Reading mutations at a nanobody interface with a DUF1902 protein

The target, a bacterial DUF1902 domain-containing protein: MEYIIKINWDNEAGVWIATSDDIRGLVLESGSIDALMERVRYAVPDLLQENNQIPHNQTTLHFCAEKSERMYA

The starting binder, a nanobody: QVQLQESGGGLVQAGGSLRLSCAASGNTISDYALGWYRQAPGKEREFVASILRSGYTYYADSVKGRFTISRDNAKNTVYLQMNSLKPEDTAVYYCAVGEGAAGTLERAYDYWGQGTQVTVSS

Folding the sequences together gives this model.
């Protein structure tokens, strides 16, 4: 089973924010994308259990990260 | 160590509004994610809303568009503005804080208030 994790940069706050349409209630932040992915890996099993989402024999987290930056002249 | 005290609960007619406050002491909330949960009689405690240290907000589907969570780090206080209240919003509302809190993950919140009763009459 593949769960998509969206990681977006919040320019105002200066952090990465992780959310997922596949995992209800997943909302995490970190200034480090590597640390954020680690936090997601630890939170996902507990969230799936709380959500009564049936775990599969294989679970894949697919991380999609985006950051938009405006270039100033 | 953080102590939390909710206030602002009460009796209100359906369609009305209430604003809950949660005052923190013992430490600043600026380092914490904050959340509101609620528990109706005979039901499990359920997630209502959270606000991250960054200010990013997340809401349960049942309250989205009607409730607004906010924080005031200078006053060490978190708020829940509840509009268009329905009888099914009747519950004890708890505020919670956690340094590594993850959205709706209840066990990630380390400190909890004692709750404030909200009753919405039809």
């Amino acid at each position: 089973m593949e769960y998509i994790i969206k990681i977006n940069w919040d320019n105002e706050a200066g952090v990465w924010i992780a959310t997922s349409d596949d995992i209800r209630g997943l909302v995490l932040e970190s200034g480090s994308i590597d640390a954020l992915m680690e936090r997601v890996r630890y939170a996902v099993p507990d969230l799936l259990q709380e959500n009564n989402q049936i775990p599969h024999n294989q679970t894949t987290l697919h991380f999609c990260a985006e950051k938009s930056e405006r270039m100033y002249a | 160590q953080v102590q939390l005290q909710e206030s602002g609960g009460g009796l209100v007619q359906a369609g009305g509004s209430l604003r809950l406050s949660c005052a923190a002491s013992g430490n600043t909330i600026s380092d914490y994610a904050l959340g509101w949960y609620r528990q109706a009689p005979g039901k499990e405690r359920e997630f209502v809303a959270s606000i991250l240290r960054s200010g990013y907000t997340y809401y349960a589907d049942s309250v989205k568009g009607r409730f607004t969570i906010s924080r005031d780090n200078a006053k060490n206080t978190v708020y829940l503005q509840m509009n268009s209240l329905k009888p099914e919003d009747t519950a004890v509302y708890y505020c919670a804080v956690g340094e590594g809190a993850a959205g709706t993950l209840e066990r990630a919140y380390d400190y909890w208030g004692q709750g404030t009763q909200v009753t919405v009459s039809s």

The nanobody's CDR2 loop lies against target strand residues I17, T19 and E29 and loop residues G25 and V27. Its CDR3 touches target G25, V27 and L28 and reaches D46 and L47 on a helix. Numbering runs sequentially along each chain, with no antibody scheme, and all mutations are in the binder. Every structure and effect here comes from a computer model's assessment of the interface, with nothing measured. Each design is built on, and compared with, the current lead, initially the starting binder.

What does L52H/T104I/E106T/R107K do? L52 rests on target V27 and E29, T104 shares a backbone hydrogen bond with target G25, E106 grazes target E50, and R107 forms a salt bridge with target D46. Predicted binding is sharply reduced. The model cannot place this binder reliably, so no single mutation can be blamed.

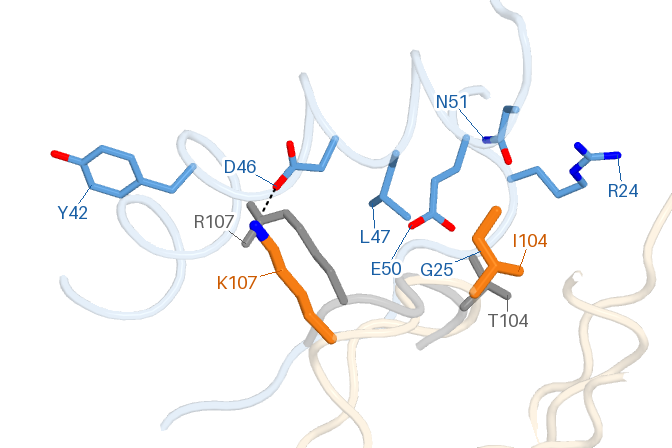
T104I and R107K near target G25, D46 and E50, with old side chains gray, new ones orange and target residues blue. Only one of the repeated predictions is pictured each time, with dashes for its possible hydrogen bonds; the text counts only contacts that most of the models share.

How does L52M/S54G/A102I/L105T fare? Besides L52's contacts, this involves S54's hydrogen bonds to target E29, A102's packing on target L28 and L105's on target D46 and L47. The design is far less likely to bind, by the model. No dependable pose emerges; losing the serine hydroxyl and shortening the leucine at 105 could both contribute.

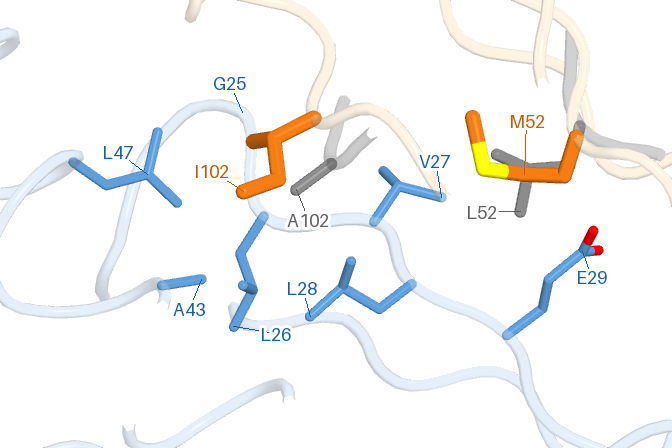
A102I and L52M beside target V27, L28 and E29.

What follows from T57P, at a CDR2 residue with no steady target contact? The modelled interaction gets stronger, and this becomes the current lead. The proline makes no steady contact either, but binder E106 gains a backbone hydrogen bond to target E50. Proline restricts the backbone and may steady CDR2, though that link is uncertain.

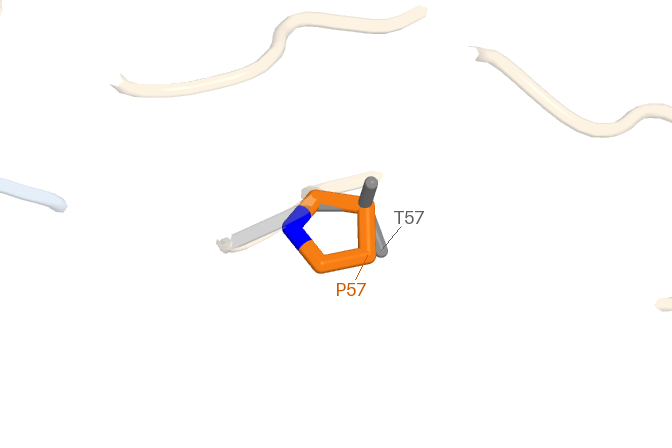
T57P, with no target residue close enough to draw.

What about G100E/A102V in CDR3, where G100 skims target L28 and R39 and A102 sits on target L28? Predicted binding is improved, and both mutations are carried forward. V102 reaches target A43 as well as L28, binder L52 picks up target L28, and E100 only brushes target R39. Fuller hydrophobic packing and an acid near arginine are both plausible reasons, and this design cannot separate them.

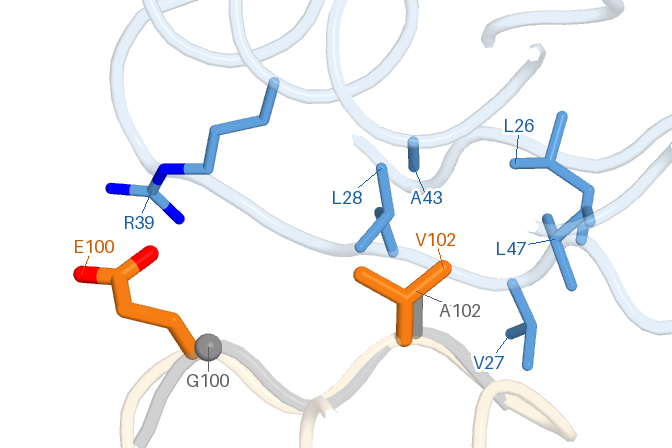
A102V and G100E with target L28, R39 and A43.

How does the current lead take A101G/T104V? A101 lightly touches target V27 and L28, while T104 packs on target G25 and bonds to its backbone. The predicted effect is negative. G101 remains marginal, and V104 keeps the packing without the bond. Binder G103 loses its backbone bond to target V27, and binder E106 its bond to target E50, which binder V102's new contact with target L47 apparently cannot offset.

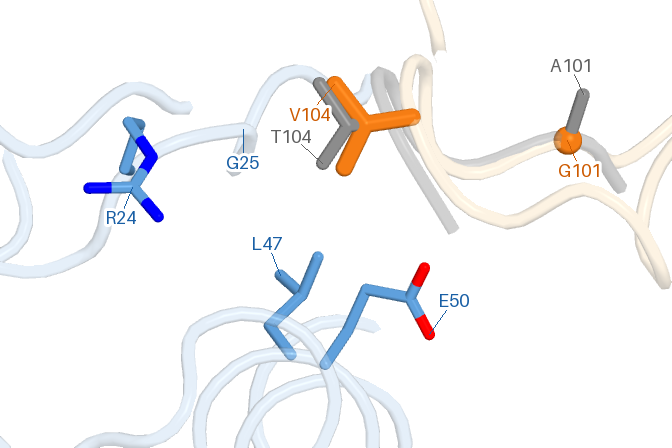
T104V and A101G, with target R24, G25, L47 and E50.

And T104V alone, replacing the same threonine at target G25? This is a poorer predicted binder than the current lead. The same three hydrogen bonds disappear, so A101G is not needed for their loss. Valine resembles threonine in shape but lacks its hydroxyl, which may help position this version of CDR3.

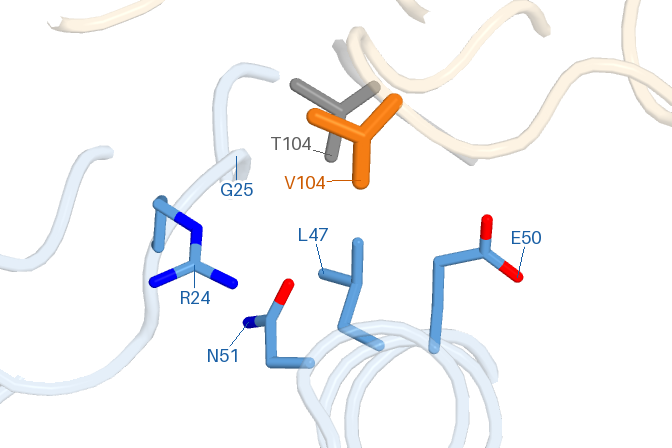
T104V near target R24, G25 and L47.

What happens with G103A/L105G? G103 bonds backbone to backbone with target V27, and L105 now lies across target D46, L47 and E50. The modelled interaction gets much weaker. A103 lacks that bond and merely grazes target G25, while G105 hardly touches the helix. A methyl group may crowd the loop, and glycine offers nothing to cover target L47, but their shares are unknown.

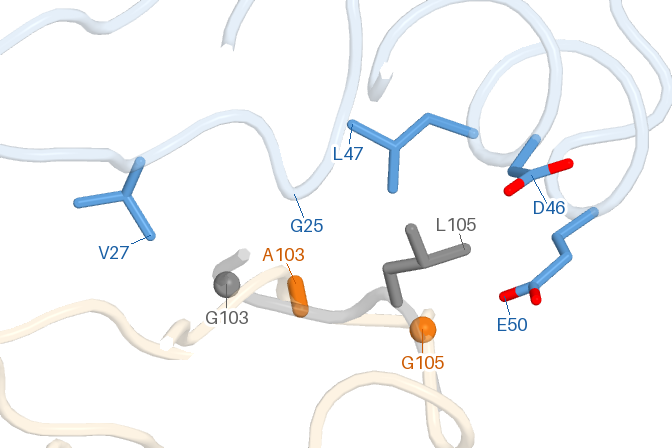
L105G and G103A with target G25, V27, D46, L47 and E50.

What does T104Y make of the threonine's place against target G25? Predicted binding is reduced. Tyrosine spreads over target R24, G25, L47, E50 and N51, hydrogen bonding to N51 and the backbone of R24. Yet the backbone bond to target G25 goes, as does binder E106's to target E50. The ring may shift the loop at a cost its added contacts do not repay.

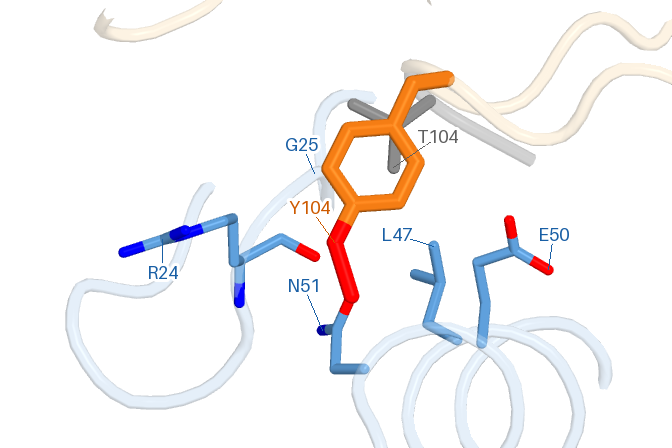
T104Y among target R24, G25, L47, E50 and N51.

How does V102L/G103F/L105D/R107P compare? The old residues pack on target L28 and A43, bond to target V27, cover the helix and pair with target D46, respectively. By the model, binding is much less likely. L102 and F103 make only glancing contacts, P107 makes no steady one, and binder T104 leaves target G25. D105 puts negative charge near target E50, probably adding repulsion to the lost packing.

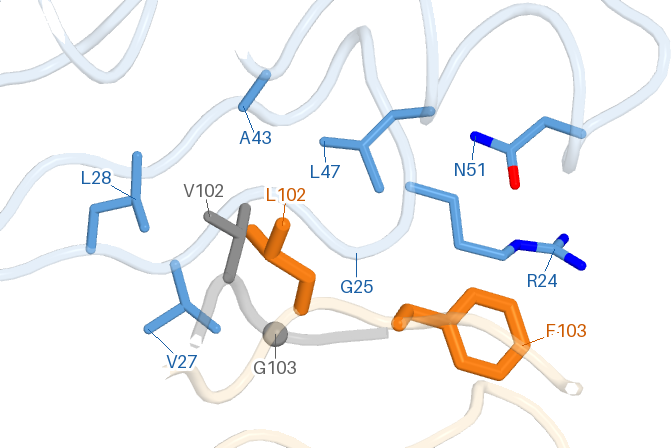
V102L and G103F near target V27, L28, A43 and L47.

What is the effect of S54N, given that the serine hydrogen bonds to target E29 through both backbone and side chain? Predicted binding drops steeply. Asparagine keeps the backbone bond but loses the other, instead bonding to target D10 and packing on target A13 and V15. This single mutation suggests that serine's short hydroxyl side chain fits target E29 in a way the longer amide cannot.

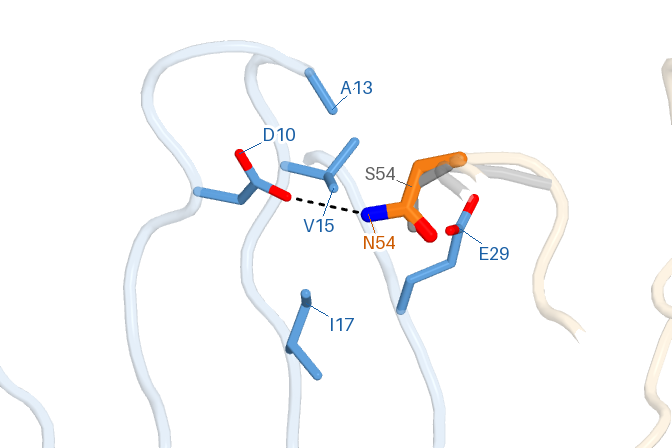
S54N with target D10, A13, V15 and E29.

Where does R53H/Y56F/E100Y/R107F leave things? R53 has a backbone bond and a salt bridge to target E29 but sits near the positive target R39, which E100 brushes. Y56 covers target I17, T19 and V27, and R107 pairs with target D46. The modelled interaction gets weaker. H53 still bonds to target E29, F56 keeps the packing, Y100 stays marginal and F107 rests on target D46. Losing both salt bridges and binder E106's bond to target E50 may explain the decline.

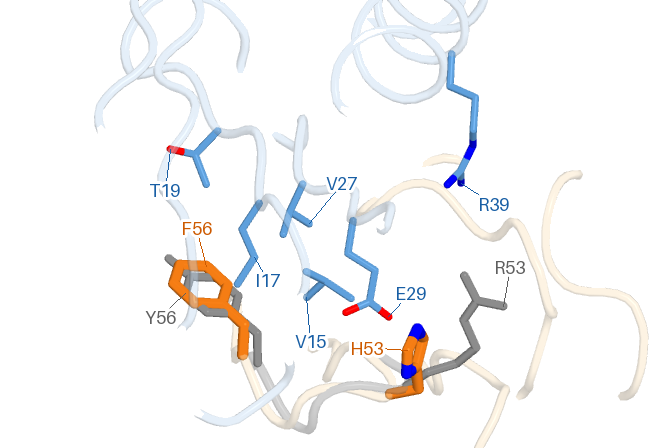
Y56F and R53H against target I17, T19, V27 and E29.

What comes of G55R, at a CDR2 glycine with no lasting target contact? Predicted binding is essentially unchanged, so the current lead stays. The arginine finds no partner. Binder R53 loses its salt bridge to target E29, which suggests that this bridge alone counts for little.

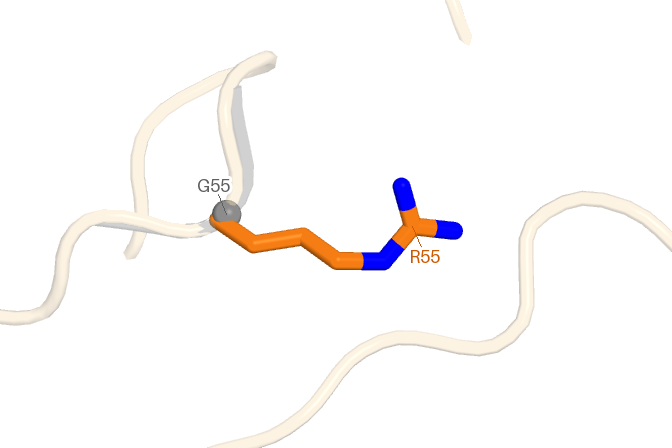
G55R, with no target residue near enough to show.

How does L52H/R53D/T104Y/R107Q perform? L52 now spans target V27, L28 and E29, the two arginines pair with target E29 and D46, and T104 holds target G25. The predicted effect is strongly negative, and the model settles on no reliable pose. Aspartate beside the acidic target E29 could repel, though it is only one suspect among several.

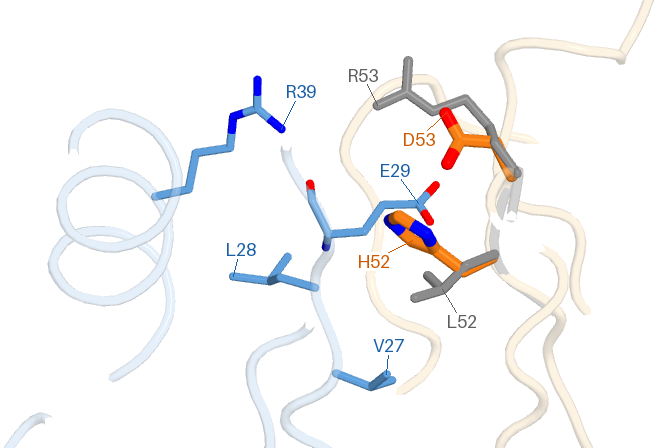
L52H and R53D, overlaid on the earlier design's pose, near target V27, L28, E29 and R39.

What about L52F/V102P/G103S/T104R? L52 and V102 both pack on target L28, while G103 and T104 bond to the backbone of target V27 and G25. This design is a far poorer predicted binder. Its placement is too uncertain to read contacts from, though added bulk at 52, 103 and 104 might obstruct a close approach.

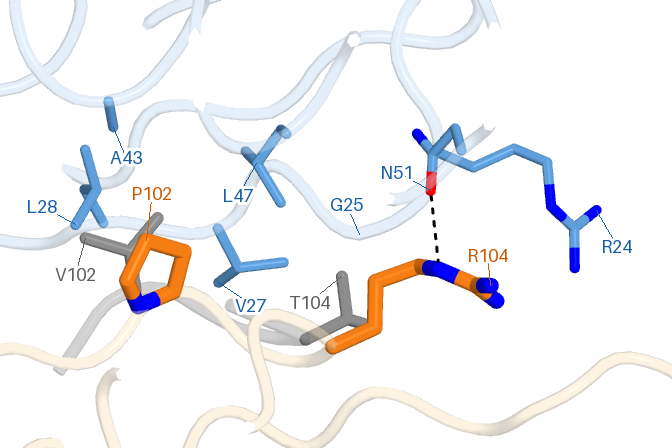
V102P and T104R with target G25, V27, L28 and A43.

What does A33I/V102P do, when A33 in CDR1 has no steady contact and V102 touches target L28 and A43? The modelled interaction stays about level, and the pair is not kept. I33 grazes target E29, and P102 extends the packing to target L47. Binder G103, T104 and E106 lose their backbone bonds, although T104 bonds to target G25 in another way. Gains and losses may cancel.

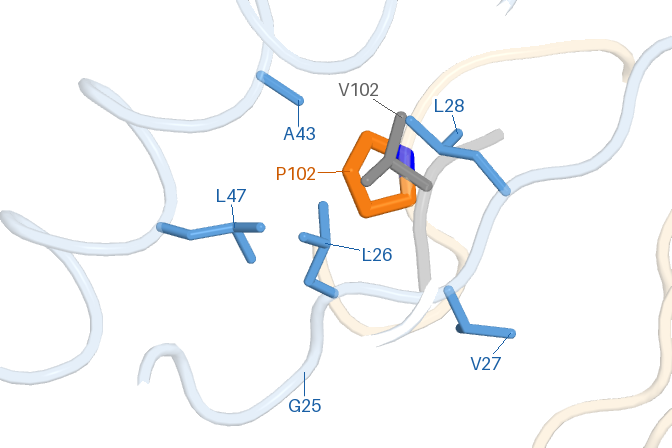
V102P beside target L28, A43 and L47.

How does S50H/Y56N/G103R/T104Y turn out? Binder S50 skims target V27, Y56 covers target I17, T19 and V27, and G103 and T104 bond to the target loop's backbone. Predicted binding is greatly reduced, with no trustworthy pose. Removing the ring at 56 and enlarging 103 and 104 are plausible causes that cannot be told apart.

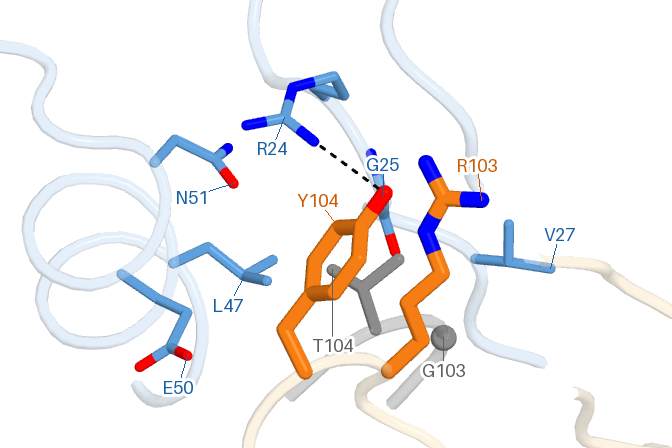
T104Y and G103R near target R24, G25 and V27.

What results from S50K/L52R/S54N/L105I? Binder S50 and L52 meet target V27, S54 bonds to target E29, and L105 lies on the helix. The model makes this design much less likely to bind and cannot place it with confidence. S54N is very costly on its own, and new charges near the hydrophobic target V27 may add to that.

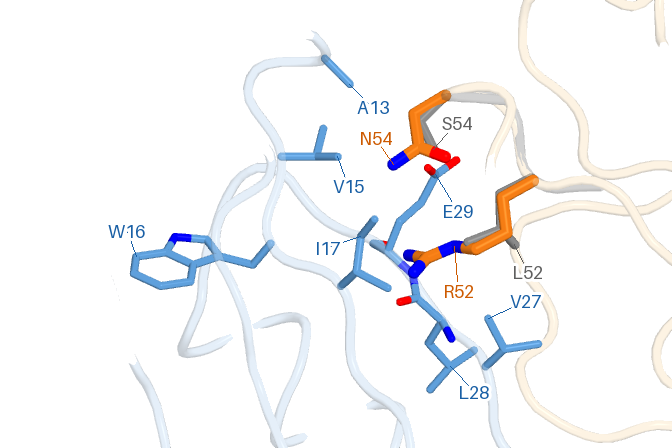
L52R and S54N, superposed on the earlier design's pose, with target V15, V27, L28 and E29.

How does A33I/L34A/V102P/T104V fare? A33 and L34 have no steady target contact, V102 packs on target L28 and A43, and T104 bonds to target G25. The predicted effect is positive, and this becomes the current lead. I33 grazes target E29, A34 stays off the target, P102 adds target L47, and V104 packs on target G25. The backbone bonds from binder positions 103, 104 and 106 are gone. Contacts do not explain the gain, since A33I/V102P gives similar packing. Perhaps valine costs less once proline has reshaped the loop, or L34A acts indirectly.

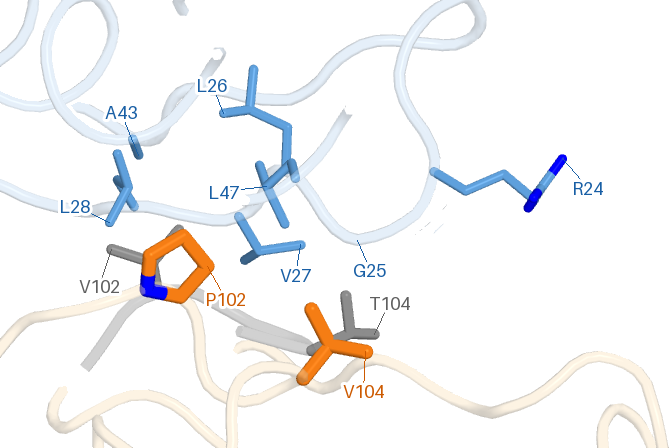
V102P and T104V with target G25, L28, A43 and L47.

What does D31N/G55R change, at CDR1 and CDR2 positions without steady target contacts? Predicted binding holds about steady, and neither mutation is kept. Both new side chains stay off the target, probably leaving their added positive net charge with little to act on.

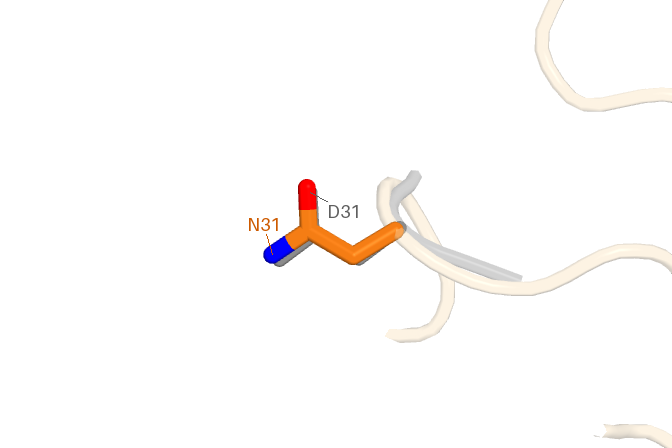
D31N, with no target residue within drawing range.

The best design overall carries A33I/L34A/T57P/G100E/A102P/T104V and is a far better predicted binder than the start, with a confidently modelled interface.

Its sequence: QVQLQESGGGLVQAGGSLRLSCAASGNTISDYIAGWYRQAPGKEREFVASILRSGYPYYADSVKGRFTISRDNAKNTVYLQMNSLKPEDTAVYYCAVGEEAPGVLERAYDYWGQGTQVTVSS

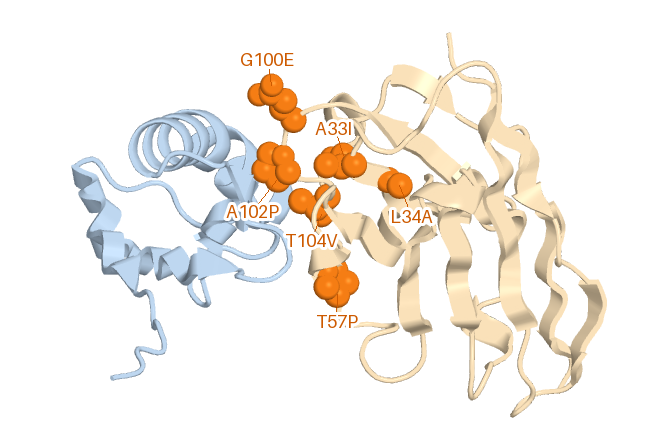
The whole final complex, target pale blue and binder pale orange, with side chains that differ from the start as orange spheres.

For this target, the predictions favor a CDR2 with serine at 54 hydrogen bonding to target E29, leucine at 52 across target V27, L28 and E29, and aromatic rings at 56 and 58 over target I17, T19, V27 and G25. Binder Y58, never mutated, also bonds to the backbone of target G25. Proline at 57 appears to help without touching the target.

In CDR3 they favor a compact hydrophobic residue at 102 against target L28, A43 and L47, glycine at 103, a small residue at 104 on target G25, and leucine at 105 on target L47 and E50. Valine at 104 is favored only together with I33, A34 and P102; otherwise threonine does better. Complementary charges border this packing, with binder R53, E100 and R107 pairing with target E29, R39 and D46 in the best design.

The predictions argue against asparagine at 54 and tyrosine at 104, despite their extra contacts, and less directly against acids facing target E29 or E50. Every design replacing binder L52, G103 or L105 has far weaker predicted binding, so these are sensible residues to keep, although none is mutated alone.